# Side-chain choices in a minibinder for a DUF3261 protein

The target was a DUF3261 domain-containing protein from Pseudomonadota, and the binder was a 67-residue minibinder built from two helices.

Target sequence: MKALTRLILLSALALAGCASAPHEAGCTALAPSLRYCLQALPAGQALAVNQLVEFTLPDRPDGERLVFAIDAHAAHMQIVALTPLGQKVFRITADHGTLTWDGPPAAEALGLQLPALIQLMSWPVDAVREGLGQDAELSTTAHGRTIRQGDAPPVLTTRQSDTDPTRGTIDAVFAPMDARIRVTRLEE

Starting binder: ELSPEEKFKKALQTFFNFFFEYVDIIIKYGDDEEDYEEYEKELKKLEKKYAEPLGEAVKIYRENGGA

Structure prediction before any mutation:
Amino acid sequence: MKALTRLILLSALALAGCASAPHEAGCTALAPSLRYCLQALPAGQALAVNQLVEFTLPDRPDGERLVFAIDAHAAHMQIVALTPLGQKVFRITADHGTLTWDGPPAAEALGLQLPALIQLMSWPVDAVREGLGQDAELSTTAHGRTIRQGDAPPVLTTRQSDTDPTRGTIDAVFAPMDARIRVTRLEE
Amino acid sequence: ELSPEEKFKKALQTFFNFFFEYVDIIIKYGDDEEDYEEYEKELKKLEKKYAEPLGEAVKIYRENGGA
Repeated sequence: MKALTRLILLSALALAGCASAPHEAGCTALAPSLRYCLQALPAGQALAVNQLVEFTLPDRPDGERLVFAIDAHAAHMQIVALTPLGQKVFRITADHGTLTWDGPPAAEALGLQLPALIQLMSWPVDAVREGLGQDAELSTTAHGRTIRQGDAPPVLTTRQSDTDPTRGTIDAVFAPMDARIRVTRLEE
Repeated sequence: ELSPEEKFKKALQTFFNFFFEYVDIIIKYGDDEEDYEEYEKELKKLEKKYAEPLGEAVKIYRENGGA
């Protein structure tokens, strides 16, 4: 059984042919003139959570749901994406900005987008500001975050039910994709 | 005609829509050996559907500093 499912990788390799070495070690484009570089968690901090993530796109109004198992400490971050039925979809490991992708090769370009979005929504605000550099400003309250480039409409707006964004629920709008994202922390 | 922002948006949407269709195939077929032939058939359909759009999306993404 398992040997037969491995052959899928051959056909997908042609689609991913140029998604090779890390682009500037853990940096990705969120928008044409906005980069984000993955950030370490502060010393002594760690995160091990399961989150139900619901994505809604204009072309997919019913949305898609995934469970993300996230394990992070220092500059190491692992995400395992599961269907709601517990089937493994992919695994991402980001270690000091170097990405390892275990999933469909055609989707490898998403590899940095998902860790970046997770950090934008959930990492400590000083770390997120460092990852944005001078490309955008992060404003925050106890209830959410806004990322904006100058006077343009926000790139990301979040509302969070808990002052700790890794707990409770986050509702987000990510403008570069016209996506609505809902994150719900799951109990173990 | 399309602005850089609109092109980039389409590129990201293409990546995520491909990914979500891939997830749908896993949900339907991913746990059953007996469905292996149908699983393969659906993956080939998906690859064919997205071959050209993903190629364009990767190009746009990299032109704008993506991975």

The binder's first helix lay across a largely hydrophobic site that included target strand residues F55, L57, L66, V89 and F90 and helical residues L110 and L114. Target P32 and M177 lay near the start of this helix, Q87 near its end, and the charged D59, R60 and E64 along one side.

All structures and binding changes described here were computed, not measured. Each design added replacements to the baseline, meaning the best binder up to that point.

## 1. F15Y, F20M, N64Q

The F15Y, F20M, N64Q variant was predicted to bind on par with the baseline. In the first helix, Y15 added hydrogen bonds to the target backbone at A107 and L110, while M20 kept the phenylalanine's contacts with target F55, R60 and E64 but lost L57. Q64, in the second helix, loosened its hold on target P32. Gains and losses may have cancelled, and the starting binder remained the baseline.

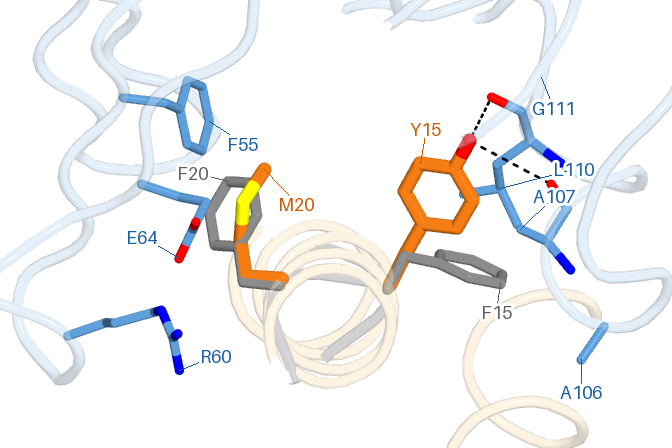
F20M and F15Y near target F55, R60, E64, A107 and L110, with old side chains gray, new ones orange and target residues blue. Only one of the repeated predictions is pictured each time, with dashes for its possible hydrogen bonds; the description keeps to bonds found in a majority of the models.

## 2. D31F, E33D, E47V

With D31F, E33D and E47V, modelled binding was essentially unaffected. In the loop between the binder's helices, F31 still rested on target Q87 but could not form the aspartate's hydrogen bond, which therefore looked dispensable. The other positions had lacked steady contacts; now D33 grazed target K2 and V47 met target L13. None was kept.

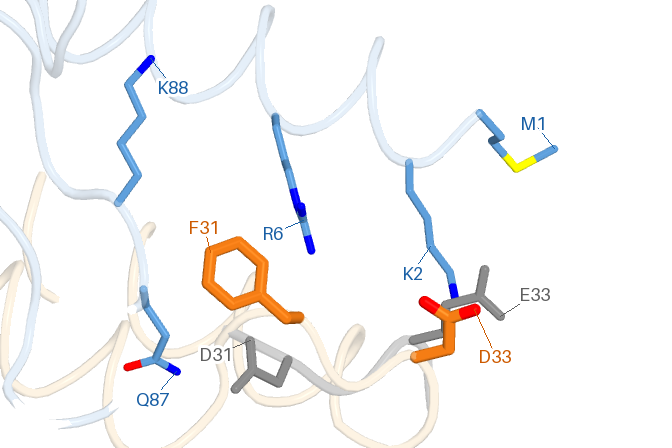
D31F and E33D with target K2, R6, Q87 and K88.

## 3. F8V, K9S, E47K

When F8V, K9S and E47K were applied, predicted binding went down sharply. The binder's F8 ring had covered target A29 through P32, whereas the small valine reached only P32. S9 exchanged the lysine's packing and its salt bridge to target D178 for a hydrogen bond to the backbone of P176. K47 stayed clear of the target. Shortening two neighbouring side chains probably undermined this end of the helix, and the design was discarded.

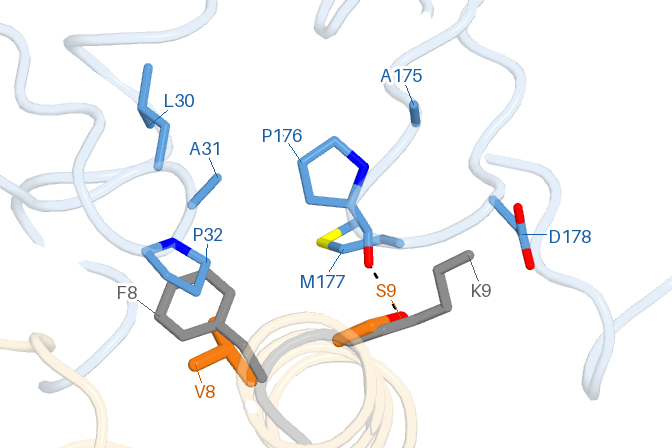
K9S and F8V with target L30, A31, P32 and P176 to D178.

## 4. F16W, F20D, G65S

Introduced together, F16W, F20D and G65S impaired computed binding. W16 retained the phenylalanine's hydrophobic partners and added target L57. D20 formed a salt bridge with target R60, but gave up F55 and L57 and put a negative charge near E64, plausibly a poor exchange. In the binder's tail, S65 made a backbone hydrogen bond to target R35. The baseline stood.

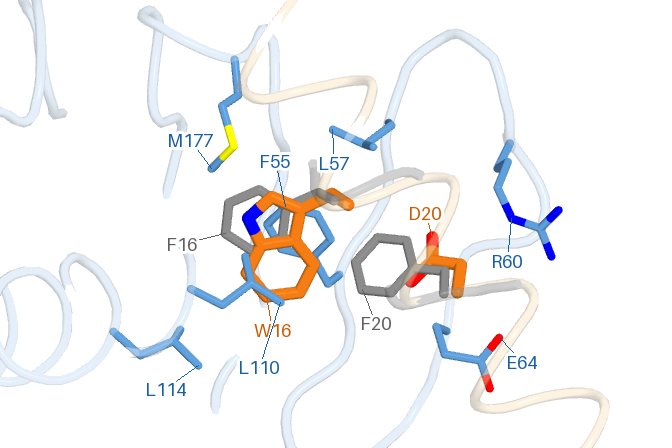
F16W and F20D with target F55, L57, R60, E64, L114 and M177.

## 5. K9S, F18S, F20W

The K9S, F18S, F20W variant was expected to bind far more weakly than the baseline. S9 again lost the salt bridge to target D178, S18 left target A106 and A107, and the bulkier W20 exchanged target L57 for L66. The whole binder shifted, and its Q13 came away from target M177. With so much moving, no single replacement could be blamed, and all were dropped.

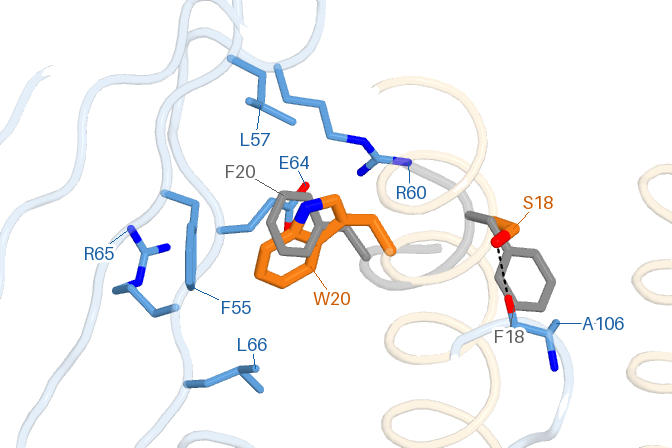
F20W and F18S with target F55, L57, R60, E64, L66 and A106.

## 6. E5K, Q13F, F15D

For E5K, Q13F and F15D, predicted binding held steady. F13 gave up a hydrogen bond to the backbone of target M177 but lay against P58, D59 and M177. D15 still touched target L110, and K5 only brushed target P32. Replacing a ring with an acid at no net cost suggested that position 15 did not need an aromatic residue. The baseline was unchanged.

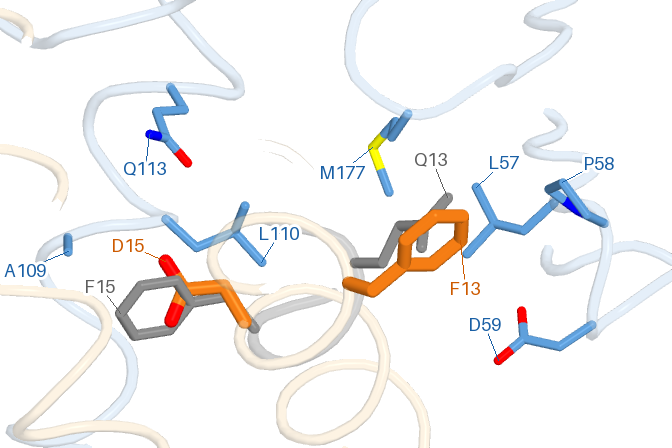
Q13F and F15D with target P58, D59, A109, L110 and M177.

## 7. F16K, V23L, R62L

Once F16K, V23L and R62L were applied, modelled binding went down. The binder's F16 had sat among target F55, L110, L114 and M177. Lysine left that greasy pocket to touch L57 and pair with D59, and vacating the pocket was the likeliest cost. L23 kept target L66 and V89 but lost E64, while position 62 stayed out of contact. The set was discarded.

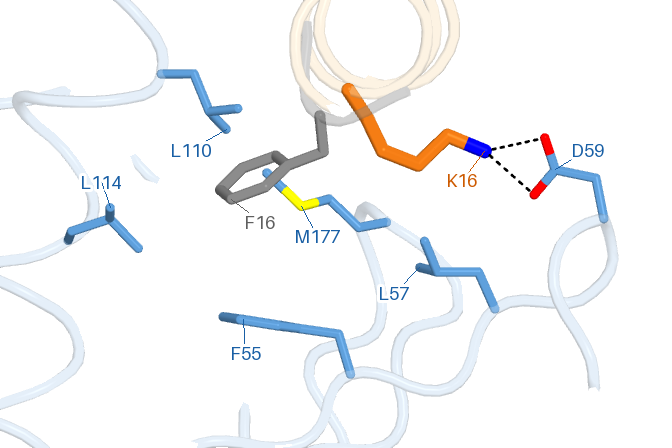
F16K with target F55, L57, D59, L110, L114 and M177.

## 8. N17Y, F18K, G66Y

Introducing N17Y, F18K and G66Y had no appreciable effect on computed binding. Where asparagine had only grazed the target, Y17 lay against L57, D59 and R60 and hydrogen-bonded to the D59 backbone. Y66 reached target S33 and R35 from the tail. These gains may have offset K18's departure from target A106 and A107. Nothing was carried forward.

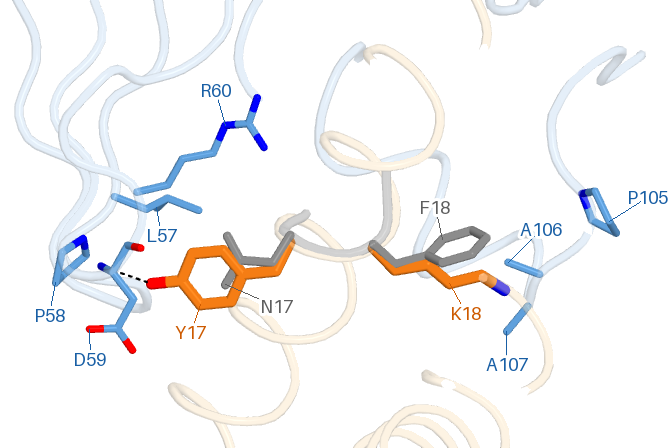
N17Y and F18K with target L57, D59, R60, A106 and A107.

## 9. F8V, F20M, Y36R

The F8V, F20M, Y36R variant showed much weaker predicted binding. V8 again lost target A29 to A31, M20 slid off target F55 and L57, and R36 made no steady contact. Since F20M had been tolerated in design 1, and F8V had also accompanied the steep fall in design 3, suspicion fell chiefly on the missing F8 ring. The baseline was retained.

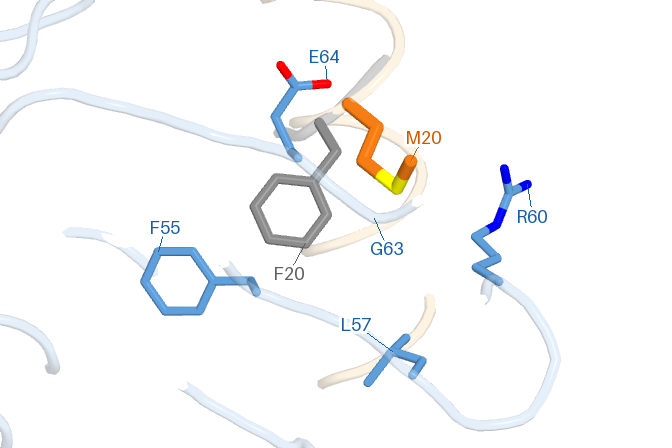
F20M with target F55, L57, R60, G63 and E64.

## 10. N17H, F19L, G66T

With N17H, F19L and G66T, predicted binding improved. H17 turned a glancing contact into a hydrogen bond with target D59 and packing against R60. L19, however, gave up the phenylalanine's contacts with target L66, V89, F90 and L110, and T66 merely brushed target C27. Nearby, binder F18 gained target P104, while binder D24 lost its salt bridge to R60. The histidine offered a plausible benefit, but the contacts did not fully explain the result. All three replacements entered the baseline.

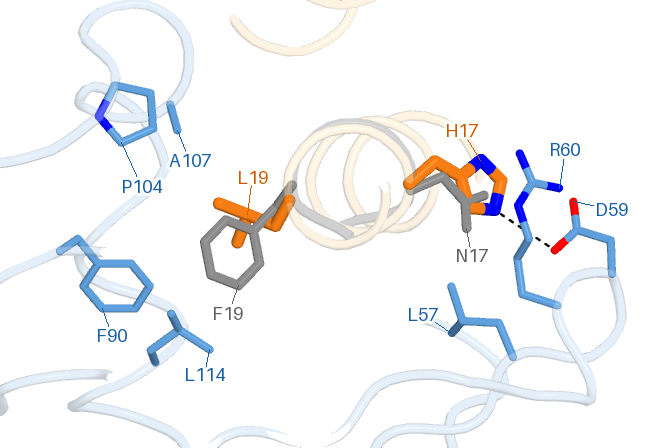
F19L and N17H with target D59, R60, F90, A107 and L114.

## 11. F18L, F20M, I26V

Applying F18L, F20M and I26V sent computed binding down. L18 no longer reached target P104, and V26 kept its backbone hydrogen bond to target Q87 but lost V89. M20 preserved the phenylalanine's partners. Trimming these hydrophobic side chains probably loosened the fit, and none of the changes was kept.

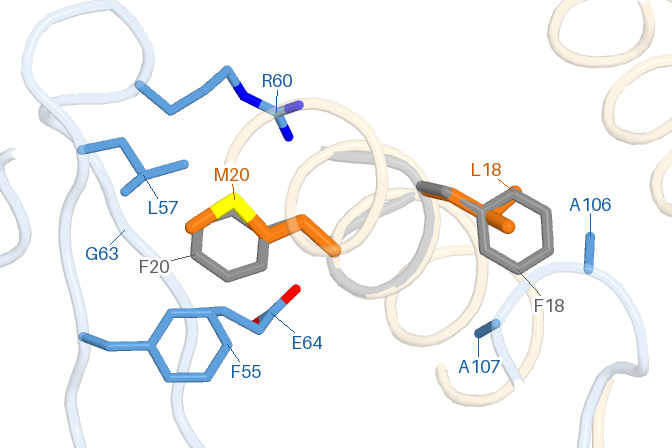
F20M and F18L with target F55, L57, R60, E64, A106 and A107.

## 12. K9M, F15K, I27Y

Added to the baseline, K9M, F15K and I27Y impaired modelled binding. M9 held only target P176, losing M177 and D178. K15 gained hydrogen bonds to target Q113 and the A109 backbone, and Y27 reached beyond target T83 to L85 and Q87. The binder shifted, however, and its L12 and F18 lost contacts. The new interactions apparently did not repay that disturbance, so the baseline stood.

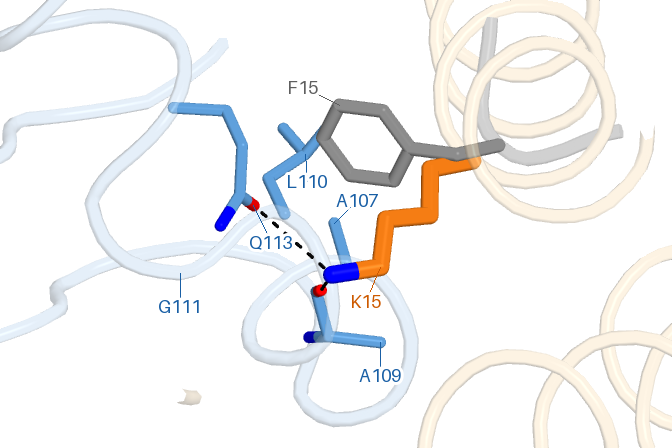
F15K with target A107, A109, L110 and Q113.

## 13. K9Q, F18Y, A67Q

The K9Q, F18Y, A67Q variant was expected to bind about as well as the baseline. Q9 lost the salt bridge to target D178 but, unlike serine or methionine, packed against both P176 and M177, and it hydrogen-bonded to the A175 backbone. A long polar side chain thus seemed adequate without a charge. Y18 kept the ring's contacts with target P104, A106 and A107, and Q67 grazed target R35. These were not adopted.

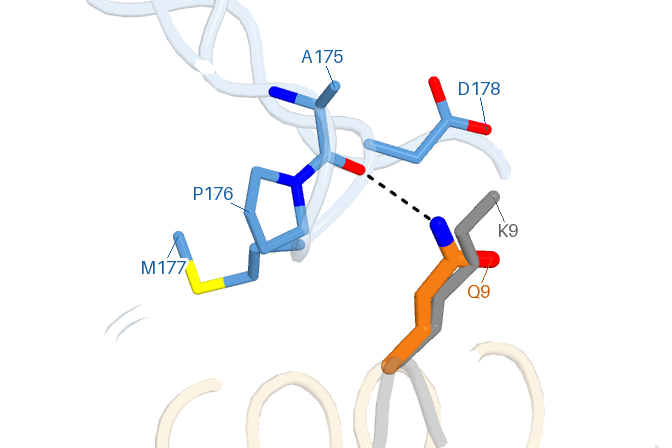
K9Q with target A175, P176, M177 and D178.

## 14. E5R, I27V, T66I

Under E5R, I27V and T66I, predicted binding was about the same. V27 rested on target T83 as isoleucine had, so a slightly smaller nonpolar residue apparently sufficed. R5 only skimmed target P32, and I66 traded a faint contact with target C27 for one with R35. The baseline did not change.

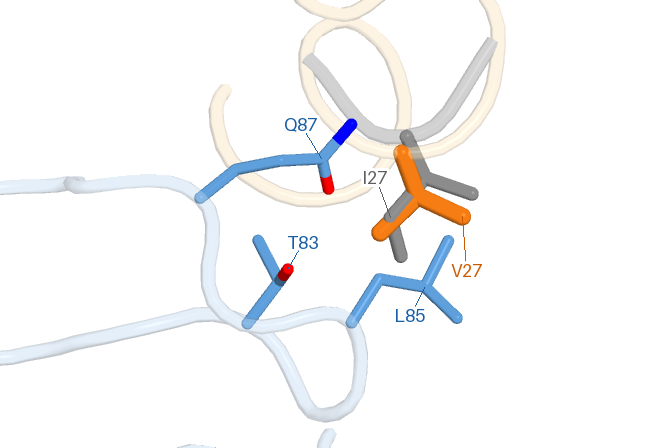
I27V with target T83, L85 and Q87.

## 15. P4D, F15Y, D24N

When P4D, F15Y and D24N were applied, computed binding stayed flat. D4 kept the contact with target P32, and Y15 kept those with target A107 and L110. N24 removed a negative charge near target E64 without evident benefit, suggesting that any repulsion there was mild. None was retained.

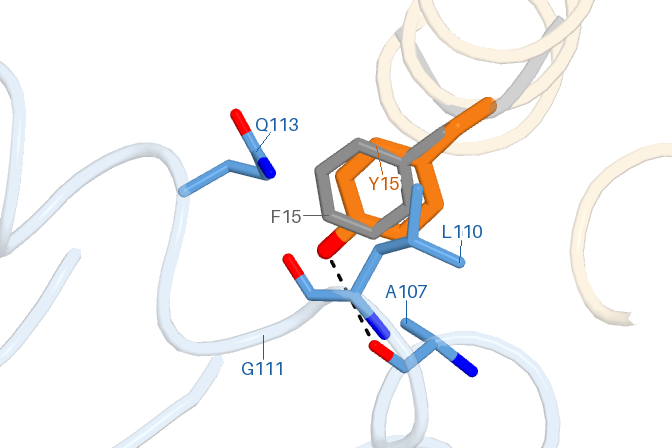
F15Y with target A107, L110, G111 and Q113.

## 16. F15V, H17Q, G30A

Introducing F15V, H17Q and G30A left modelled binding essentially unchanged. Even the small V15 touched target A107 and L110, and A30 brushed target L85 and Q87 from the loop. Q17 exchanged the histidine's contacts with target D59 and R60 for L57. Either the D59 hydrogen bond was not essential, or new packing of binder F16 and L19 on target L110 compensated. The baseline was kept.

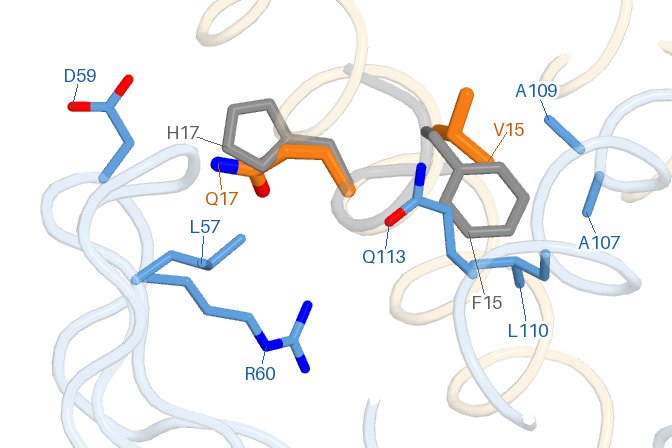
F15V and H17Q with target L57, D59, R60, A107 and L110.

## 17. E21Q, I27D, A57N

The E21Q, I27D, A57N variant was predicted to bind far more weakly. Q21 lost the glutamate's salt bridge to target R60, and N57 lost a faint contact with target L110. D27 still met target T83 but placed a carboxylate near E64. Because the E21 bridge had also disappeared in designs 14 and 16 without net harm, an acid in this nonpolar position seemed the likelier cause. The design was discarded.

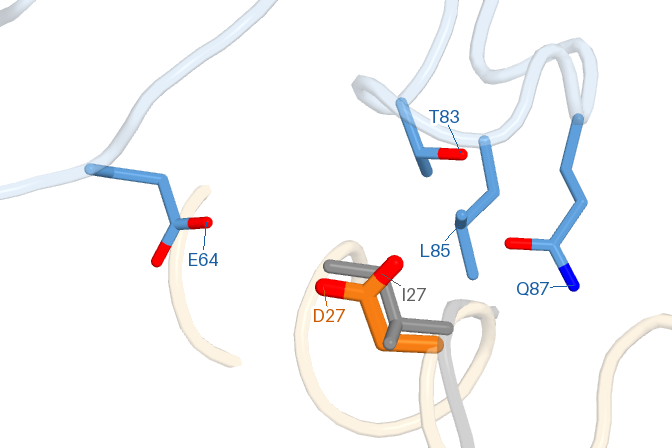
I27D with target E64, T83, L85 and Q87.

## 18. Q13L, F15Q, A67N

With Q13L, F15Q and A67N, predicted binding improved. L13 exchanged a hydrogen bond to the target backbone for hydrophobic packing against both L57 and M177. Q15 touched only target L110, which binder F16 and L19 now also contacted. N67, previously an alanine with no steady partner, hydrogen-bonded to the backbone of target C27 through both its side chain and its main chain. Better packing and an anchored tail may each have helped, and all three replacements were kept.

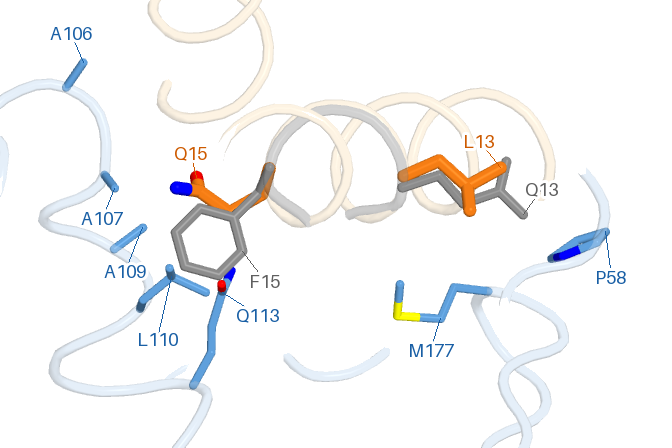
Q13L and F15Q with target P58, A107, L110, Q113 and M177.

## What the predictions favored

Design 18 was the best overall, carrying Q13L, F15Q, N17H, F19L, G66T and A67N. Its modelled interface was confident, and it was predicted to bind better than the starting binder.

Final binder: ELSPEEKFKKALLTQFHFLFEYVDIIIKYGDDEEDYEEYEKELKKLEKKYAEPLGEAVKIYRENGTN

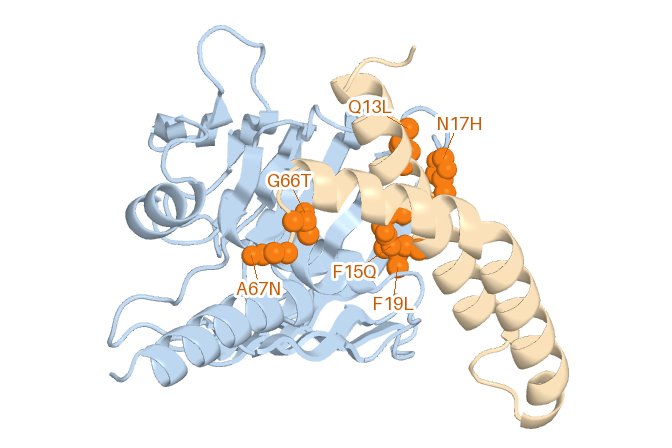
The final complex, with the target pale blue, the binder pale orange and side chains that differ from the start as orange spheres.

Because replacements came in groups, the preferences at individual positions were inferences. The predictions favored a hydrophobic face on the binder's first helix, with phenylalanine at 8 over target A29 to P32, at 16 among target F55, L110, L114 and M177, and at 20 beside target F55 and L57. Position 9 suited a long polar residue, lysine or glutamine, against target P176 and M177. Position 18 suited an aromatic ring near target P104 to A107, while 23, 26 and 27 suited branched nonpolar residues near target V89 and T83.

The best design also placed leucines at 13 and 19, histidine at 17 beside target D59, and polar tail residues at 66 and 67 that bonded to target C27 to A29. Position 15 tolerated widely different side chains.

The predictions argued against shrinking binder positions 8 and 9 to valine or serine, and against lysine at 16 or aspartate at 20 or 27. On this target, a new salt bridge appeared to be a poor substitute for lost hydrophobic packing.